Researcher: A phenylalanine on one of the target's strands offers its aromatic ring to a nanobody. The target is a DUF1344 domain-containing protein from Hyphomicrobiales.

Its sequence is: MIGLVGLCSLAGLQATSAHAASVTNQNGEPHTLAVTEDGVKSELVVGAGETLTFCLTGCFITLPNGDRAALAGPESVELVGDGAIINR

The starting nanobody is: EVQLVESGGGLVQPGRSLTLSCAASGFTVSINPMGWYRQAPGKQRELVAAIYGGSTVYADSVKGRFTISRDNAKNSIYLQMNSLRPEDTALYYCAADLVDDGSDAYWGQGTQVTVSS

Modelled complex:
Amino acid sequence: MIGLVGLCSLAGLQATSAHAASVTNQNGEPHTLAVTEDGVKSELVVGAGETLTFCLTGCFITLPNGDRAALAGPESVELVGDGAIINR
Amino acid sequence: EVQLVESGGGLVQPGRSLTLSCAASGFTVSINPMGWYRQAPGKQRELVAAIYGGSTVYADSVKGRFTISRDNAKNSIYLQMNSLRPEDTALYYCAADLVDDGSDAYWGQGTQVTVSS
Repeated sequence: MIGLVGLCSLAGLQATSAHAASVTNQNGEPHTLAVTEDGVKSELVVGAGETLTFCLTGCFITLPNGDRAALAGPESVELVGDGAIINR
Repeated sequence: EVQLVESGGGLVQPGRSLTLSCAASGFTVSINPMGWYRQAPGKQRELVAAIYGGSTVYADSVKGRFTISRDNAKNSIYLQMNSLRPEDTALYYCAADLVDDGSDAYWGQGTQVTVSS
């Protein structure tokens, strides 16, 4: 966060790629999402109510219930139960 | 042995079309997430299109121009690239995310697409 007070025009300052996905865990306990990004498999632990940014260049995911999905990047994933709602 | 073999790349003029093919062996394409990635010089590799089950996804930059498809009889996936632009120039990779062993994705060697006047 830039807490700058100034005359600086910040248009485009953080015009980063808008292709990252977000995941929000709507459950009352941590849930783990398996993520394959750029061919590398990892686990993403999402705490209760936590929102994380991930999948910067697209990825495959595996949900706690074993369901799989592909993300192009800018999706919003809501973990509900052992599954998810994926907003494209 | 798992293998992915890409083909169909080449040099084309802007506005033209190409079809990329990826033949898979050692696993069944219809039951695994498959996708096309691309990497332009100096850039991160990015997902272009993916197919799993009856669902497809596309990067915003290619929606409406590129189409991913699957031929289960040939155990292959394809990328139809229409209305090609110079910014589509990249090395295109076929990738598979096989669930069973928790390993990293499998990659082909890539096929070069160059869009230039």

How do they meet?

Modeller: The structures and binding outcomes here all come from computation, and none is measured. Numbering runs sequentially along each chain, with no antibody scheme. That ring is target Phe60, and binder Pro33, Ala50 and Asp97, one from each CDR loop, rest against it. The loops also reach target Arg68, while the framework meets target Asp38, Gly39, Thr57 and Gly58. Each variant is compared with the baseline, the best design so far.

Researcher: What does Asp97Lys do in CDR3?

Modeller: Predicted affinity is much lower. Binder Asp97 hydrogen-bonds to target Thr36, touches Phe60 and forms salt bridges with Lys41 and Arg68. With lysine, no reliable bound arrangement emerges. A positive charge between those basic target residues is plausibly repelled, and the baseline keeps aspartate.

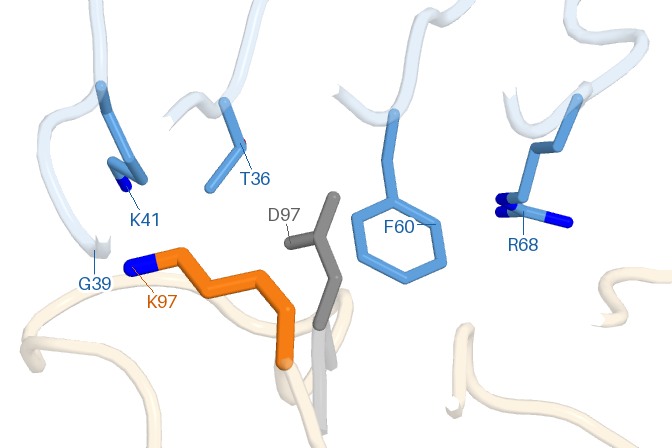
Asp97Lys is shown with the old side chain in gray, the new one in orange, and target Thr36, Gly39, Lys41, Phe60 and Arg68 in blue. The close-ups each come from a single predicted structure, whose polar contacts are dashed; some don't hold up in repeat predictions, and the text doesn't count them.

Researcher: And Gly53Pro, in CDR2?

Modeller: This variant has higher predicted affinity and becomes the baseline. Neither residue makes a lasting contact with the target, but binder Tyr37 now meets target Phe60, and binder Tyr52 meets target Ala69 and Ala70. Proline restricts a backbone that glycine leaves flexible, so it may help by shaping the loop.

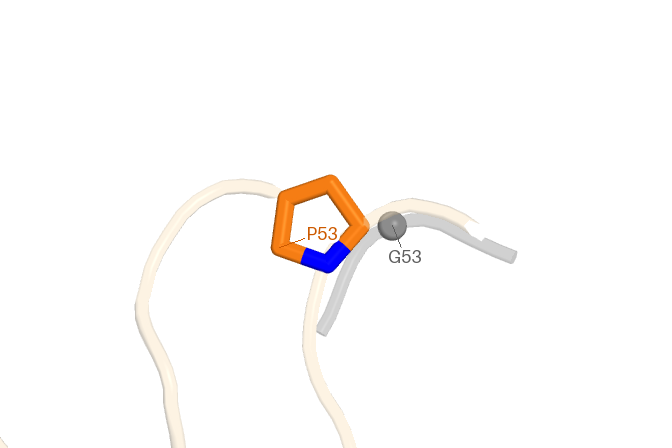
Gly53Pro is shown with no target residue close enough to draw.

Researcher: How does Ala105Val fare in CDR3?

Modeller: It gives far lower predicted affinity, so alanine stays. Alanine lies against target Gly39, and their backbones share a hydrogen bond. Valine touches Gly39 and Thr36 but loses that bond, and binder Asp104 loses its bond to the backbone of target Lys41. The branched side chain may be too bulky for so close an approach.

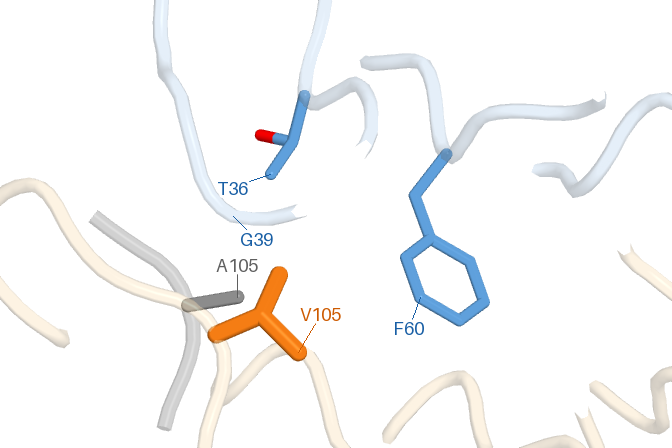
Ala105Val appears beside target Thr36, Gly39 and Phe60.

Researcher: What about Ala105Ser?

Modeller: Predicted affinity is about the same, and serine is not adopted. It stays against target Gly39, yet the same hydrogen bonds disappear as with valine. Their loss alone therefore seems not to explain valine's result, which leaves size as the likelier cause.

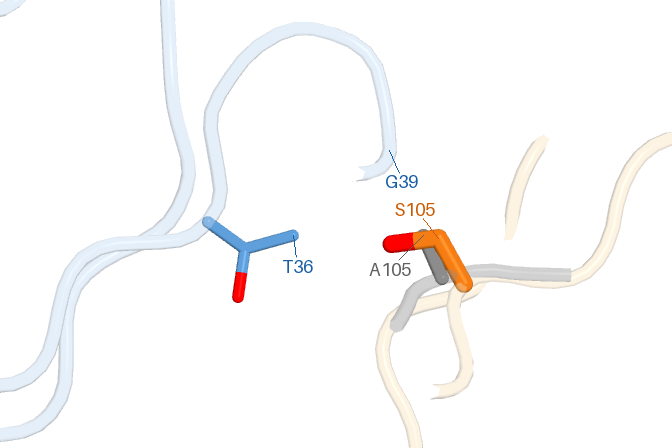
Ala105Ser appears beside target Thr36 and Gly39.

Researcher: In CDR2, what follows from Tyr52Thr?

Modeller: There is little change in predicted affinity, and the baseline keeps tyrosine. Threonine preserves the packing against target Ala69 and Ala70, although binder Tyr37 comes away from target Phe60. A small side chain apparently suffices to cover those alanines.

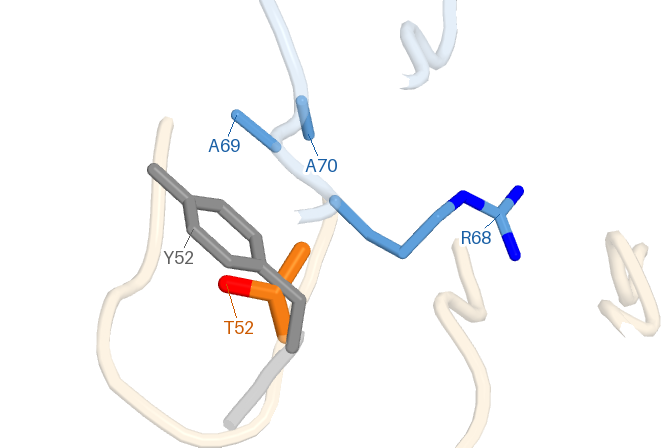
Tyr52Thr is shown with target Arg68, Ala69 and Ala70.

Researcher: How does Asp97Thr compare?

Modeller: Much lower in predicted affinity, so it is dropped. Aspartate bonds to target Thr36, touches Phe60 and pairs with Lys41, whereas the threonine variant cannot be placed with confidence. Threonine is polar, but it branches close to the backbone, and its hydroxyl may not reach Thr36.

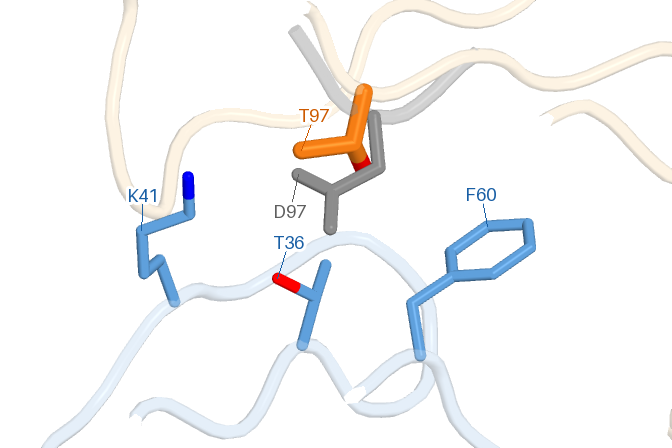
Asp97Thr is laid onto the earlier design's pose, beside target Thr36, Lys41 and Phe60.

Researcher: What happens with Ile31Gln in CDR1?

Modeller: Predicted affinity holds level, and isoleucine remains. Neither residue engages the target consistently, which may be why trading a hydrophobic side chain for a polar one matters so little.

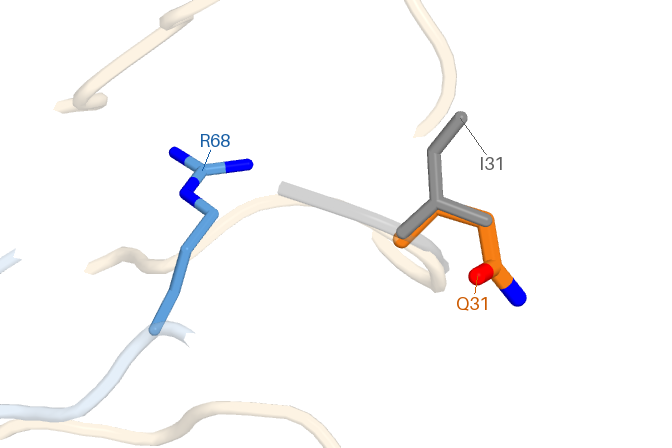
Ile31Gln is shown near target Arg68.

Researcher: And Pro33Asp, in the same loop?

Modeller: Predicted affinity is higher, and Asp33 joins Pro53 in the baseline. Like proline, aspartate rests against target Phe60 and Arg68, but it adds a salt bridge to the arginine, a likely source of the gain. The surroundings shift too. Binder Leu47 reaches target Ala72, and binder Tyr52 bonds to the backbone of target Ala70. Binder Ala50 gains contact with Phe60, while binder Tyr37 and Asp97 lose it.

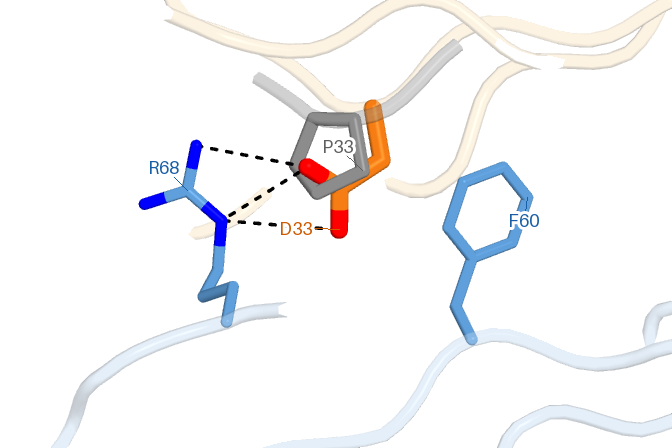
Pro33Asp appears with target Phe60 and Arg68.

Researcher: What does Asp97Trp give?

Modeller: Far lower predicted affinity, and it is not kept. Aspartate holds target Thr36 by a hydrogen bond and Lys41 by a salt bridge, while tryptophan yields no trustworthy pose. Its large ring probably fits this polar spot poorly.

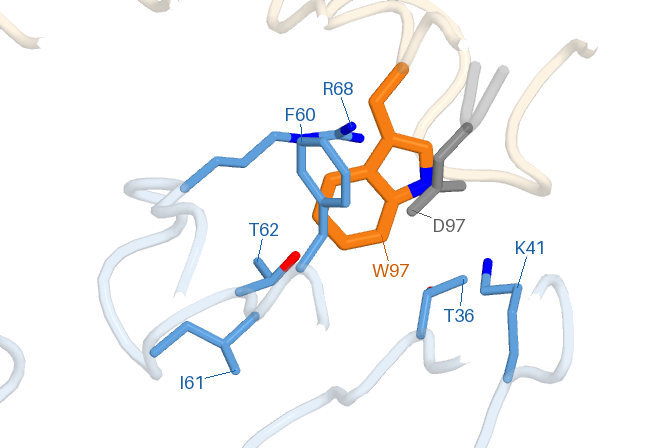
Asp97Trp is shown among target Thr36, Lys41, Phe60, Ile61, Thr62 and Arg68.

Researcher: What does Tyr52Trp give?

Modeller: Higher predicted affinity, so Trp52 is carried forward. Both rings lie across target Arg68, Ala69 and Ala70, but the hydrogen bond moves from the backbone of Ala70 to that of Arg68. Binder Asp97 also regains contact with target Phe60. Since threonine is tolerated on an earlier baseline, a ring seems optional here, though the broad indole may offer a better combination of surface and hydrogen-bond geometry.

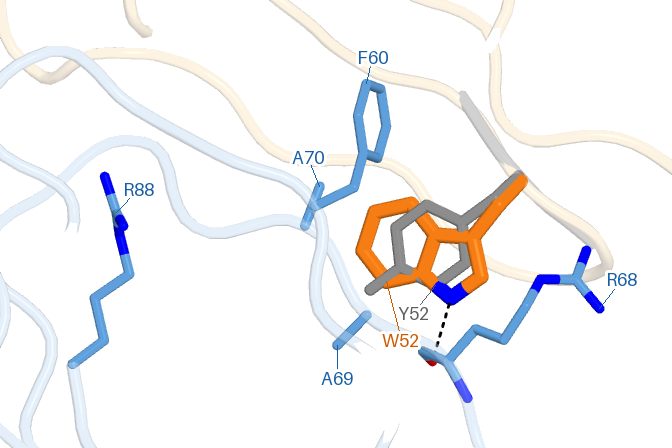
Tyr52Trp is shown with target Phe60, Arg68, Ala69, Ala70 and Arg88.

Researcher: Nearby in CDR2, how does Ala50Tyr do?

Modeller: Its predicted affinity is much lower, and alanine stays. Either residue touches target Phe60. With tyrosine, binder Trp52 also meets that ring, and the backbone of binder Ser103 bonds to target Lys41. However, backbone hydrogen bonds from binder Ile31 to target Arg68 and from binder Arg45 to target Thr57 vanish, and binder Leu47 leaves target Ala72. The extra bulk may wedge the surfaces out of alignment.

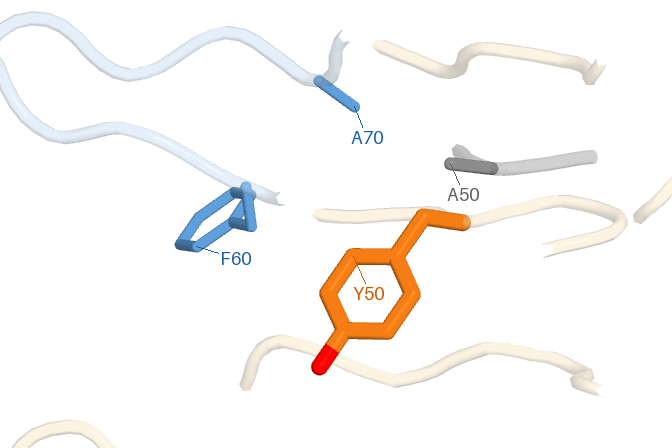
Ala50Tyr appears beside target Phe60 and Ala70.

Researcher: What about Gly102Pro in CDR3?

Modeller: Predicted affinity is essentially unchanged, so glycine remains. Both residues only graze target Lys41. The backbone of binder Asp101 gains a hydrogen bond to that lysine, which shows that an added bond need not improve a prediction.

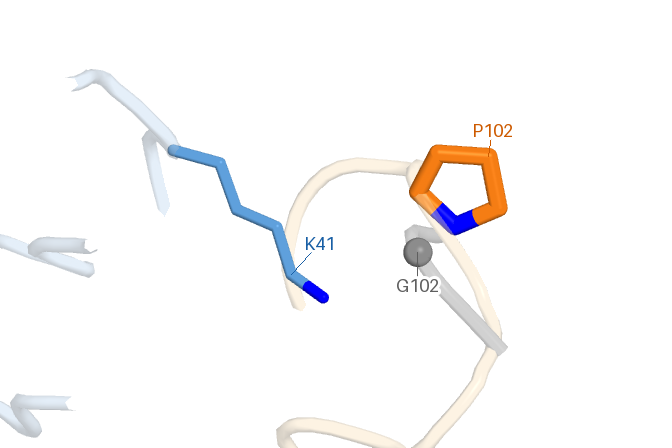
Gly102Pro is shown near target Lys41.

Researcher: And Asp104Glu, further along that loop?

Modeller: Predicted affinity comes out much lower, and the substitution is discarded. Aspartate sits against target Val40 and hydrogen-bonds to the backbone of Lys41, while glutamate merely brushes Gly39, Val40 and Lys41. The charge is the same, so the extra methylene probably carries the carboxylate out of bonding position.

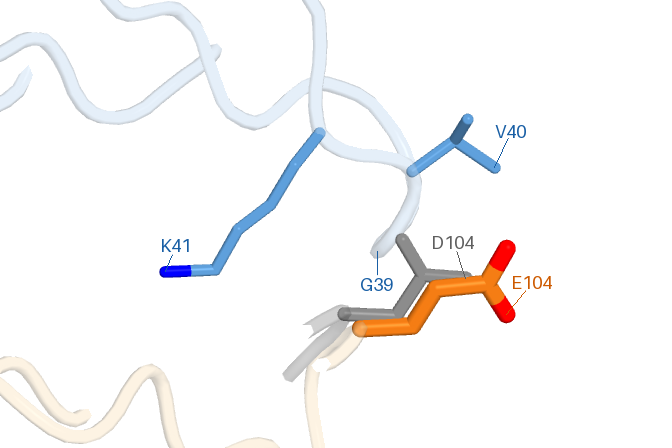
Asp104Glu appears with target Gly39, Val40 and Lys41.

Researcher: How does Leu98Ile fare, also in CDR3?

Modeller: It leaves predicted affinity about where it is, and leucine stays. Leucine hardly reaches target Lys41, and isoleucine has no persistent contact, so there seems little at the interface to lose.

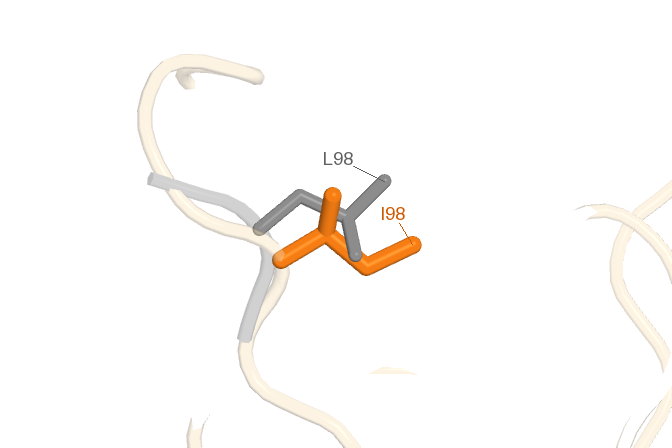
Leu98Ile is shown with no target residue near enough to include.

Researcher: What follows from Met34Val in CDR1?

Modeller: Much lower predicted affinity, so methionine is retained. Both residues only skim target Phe60, and the contacts do not explain the result. This position usually points into a nanobody's core, so valine might alter the support beneath the loop, but that is conjecture.

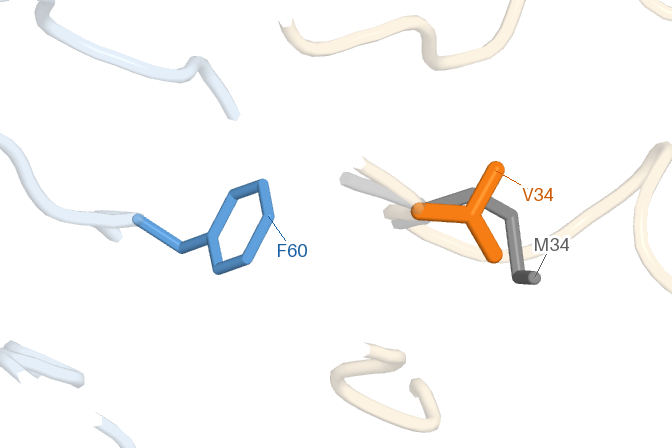
Met34Val is shown near target Phe60.

Researcher: What happens with Asp97Gln?

Modeller: Predicted affinity is about equal to that of the baseline, which keeps aspartate. Glutamine retains the packing and hydrogen bond with target Thr36, while giving up the Lys41 salt bridge and the Phe60 contact. Negative charge thus appears dispensable, at least on this baseline. Taken with lysine, threonine and tryptophan on earlier ones, this suggests a need for a polar group of suitable reach and shape to bond with Thr36.

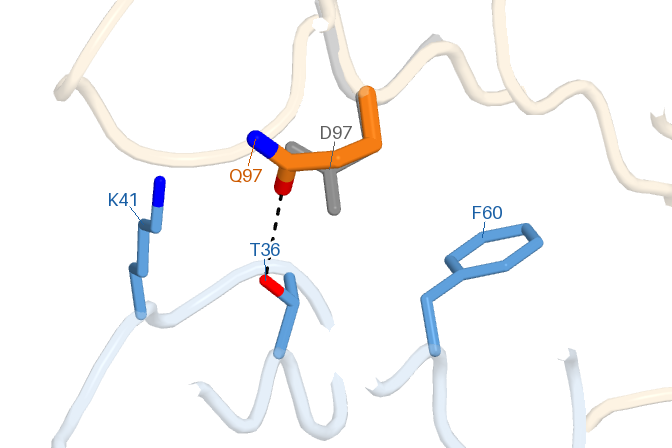
Asp97Gln appears beside target Thr36, Lys41 and Phe60.

Researcher: And Val57Trp, in CDR2?

Modeller: Predicted affinity is far lower, and valine stays. Valine fits against target Ala70 and Ala72, whereas the tryptophan variant has no dependable placement. The surfaces probably approach too closely there to admit an indole.

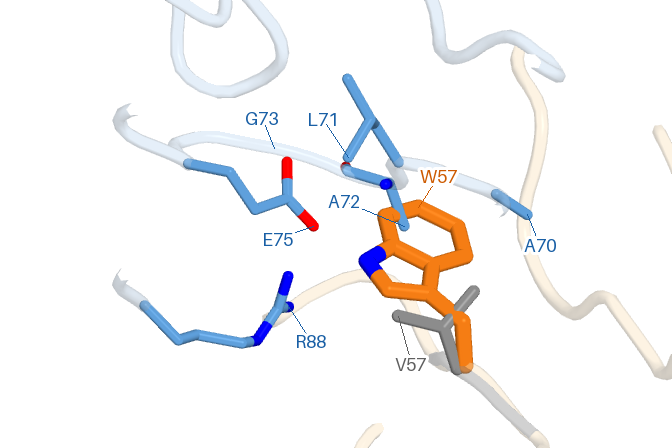
Val57Trp is laid onto the earlier design's pose, with target Ala70, Leu71, Ala72, Gly73, Glu75 and Arg88.

Researcher: Which design is best overall?

Modeller: The one carrying Pro33Asp, Tyr52Trp and Gly53Pro. Its predicted affinity is much higher than the starting nanobody's, and its interface is modelled with confidence.

Its sequence is: EVQLVESGGGLVQPGRSLTLSCAASGFTVSINDMGWYRQAPGKQRELVAAIWPGSTVYADSVKGRFTISRDNAKNSIYLQMNSLRPEDTALYYCAADLVDDGSDAYWGQGTQVTVSS

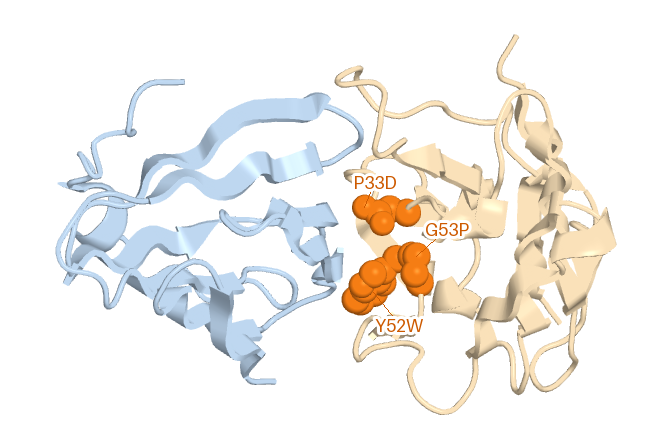
The final complex is shown with the target in pale blue, the binder in pale orange and the side chains that differ from the start as orange spheres.

Researcher: So what does this target want from a binder?

Modeller: Around target Phe60 and the stretch from Arg68 to Ala72, the predictions favor aspartate at binder position 33 to pair with the arginine, and tryptophan at 52 to cover the strand and bond to its backbone. They also favor proline at 53, probably for loop shape, and compact hydrophobic residues at 50 and 57.

Along target Thr36 to Lys41, they favor aspartate or glutamine at binder position 97, the short reach of aspartate at 104, and a small residue such as alanine or serine at 105. The framework contributes as well, although no variant tests it: binder Arg45 pairs with target Asp38, binder Leu47 bonds backbone to backbone with target Thr57, and binder Trp107 covers target Asp38 and Gly39.

The predictions argue against added bulk at binder positions 50, 57 and 105, and against lysine, threonine or tryptophan at 97. They also disfavor glutamate at 104 and valine in place of Met34, however mild those substitutions look.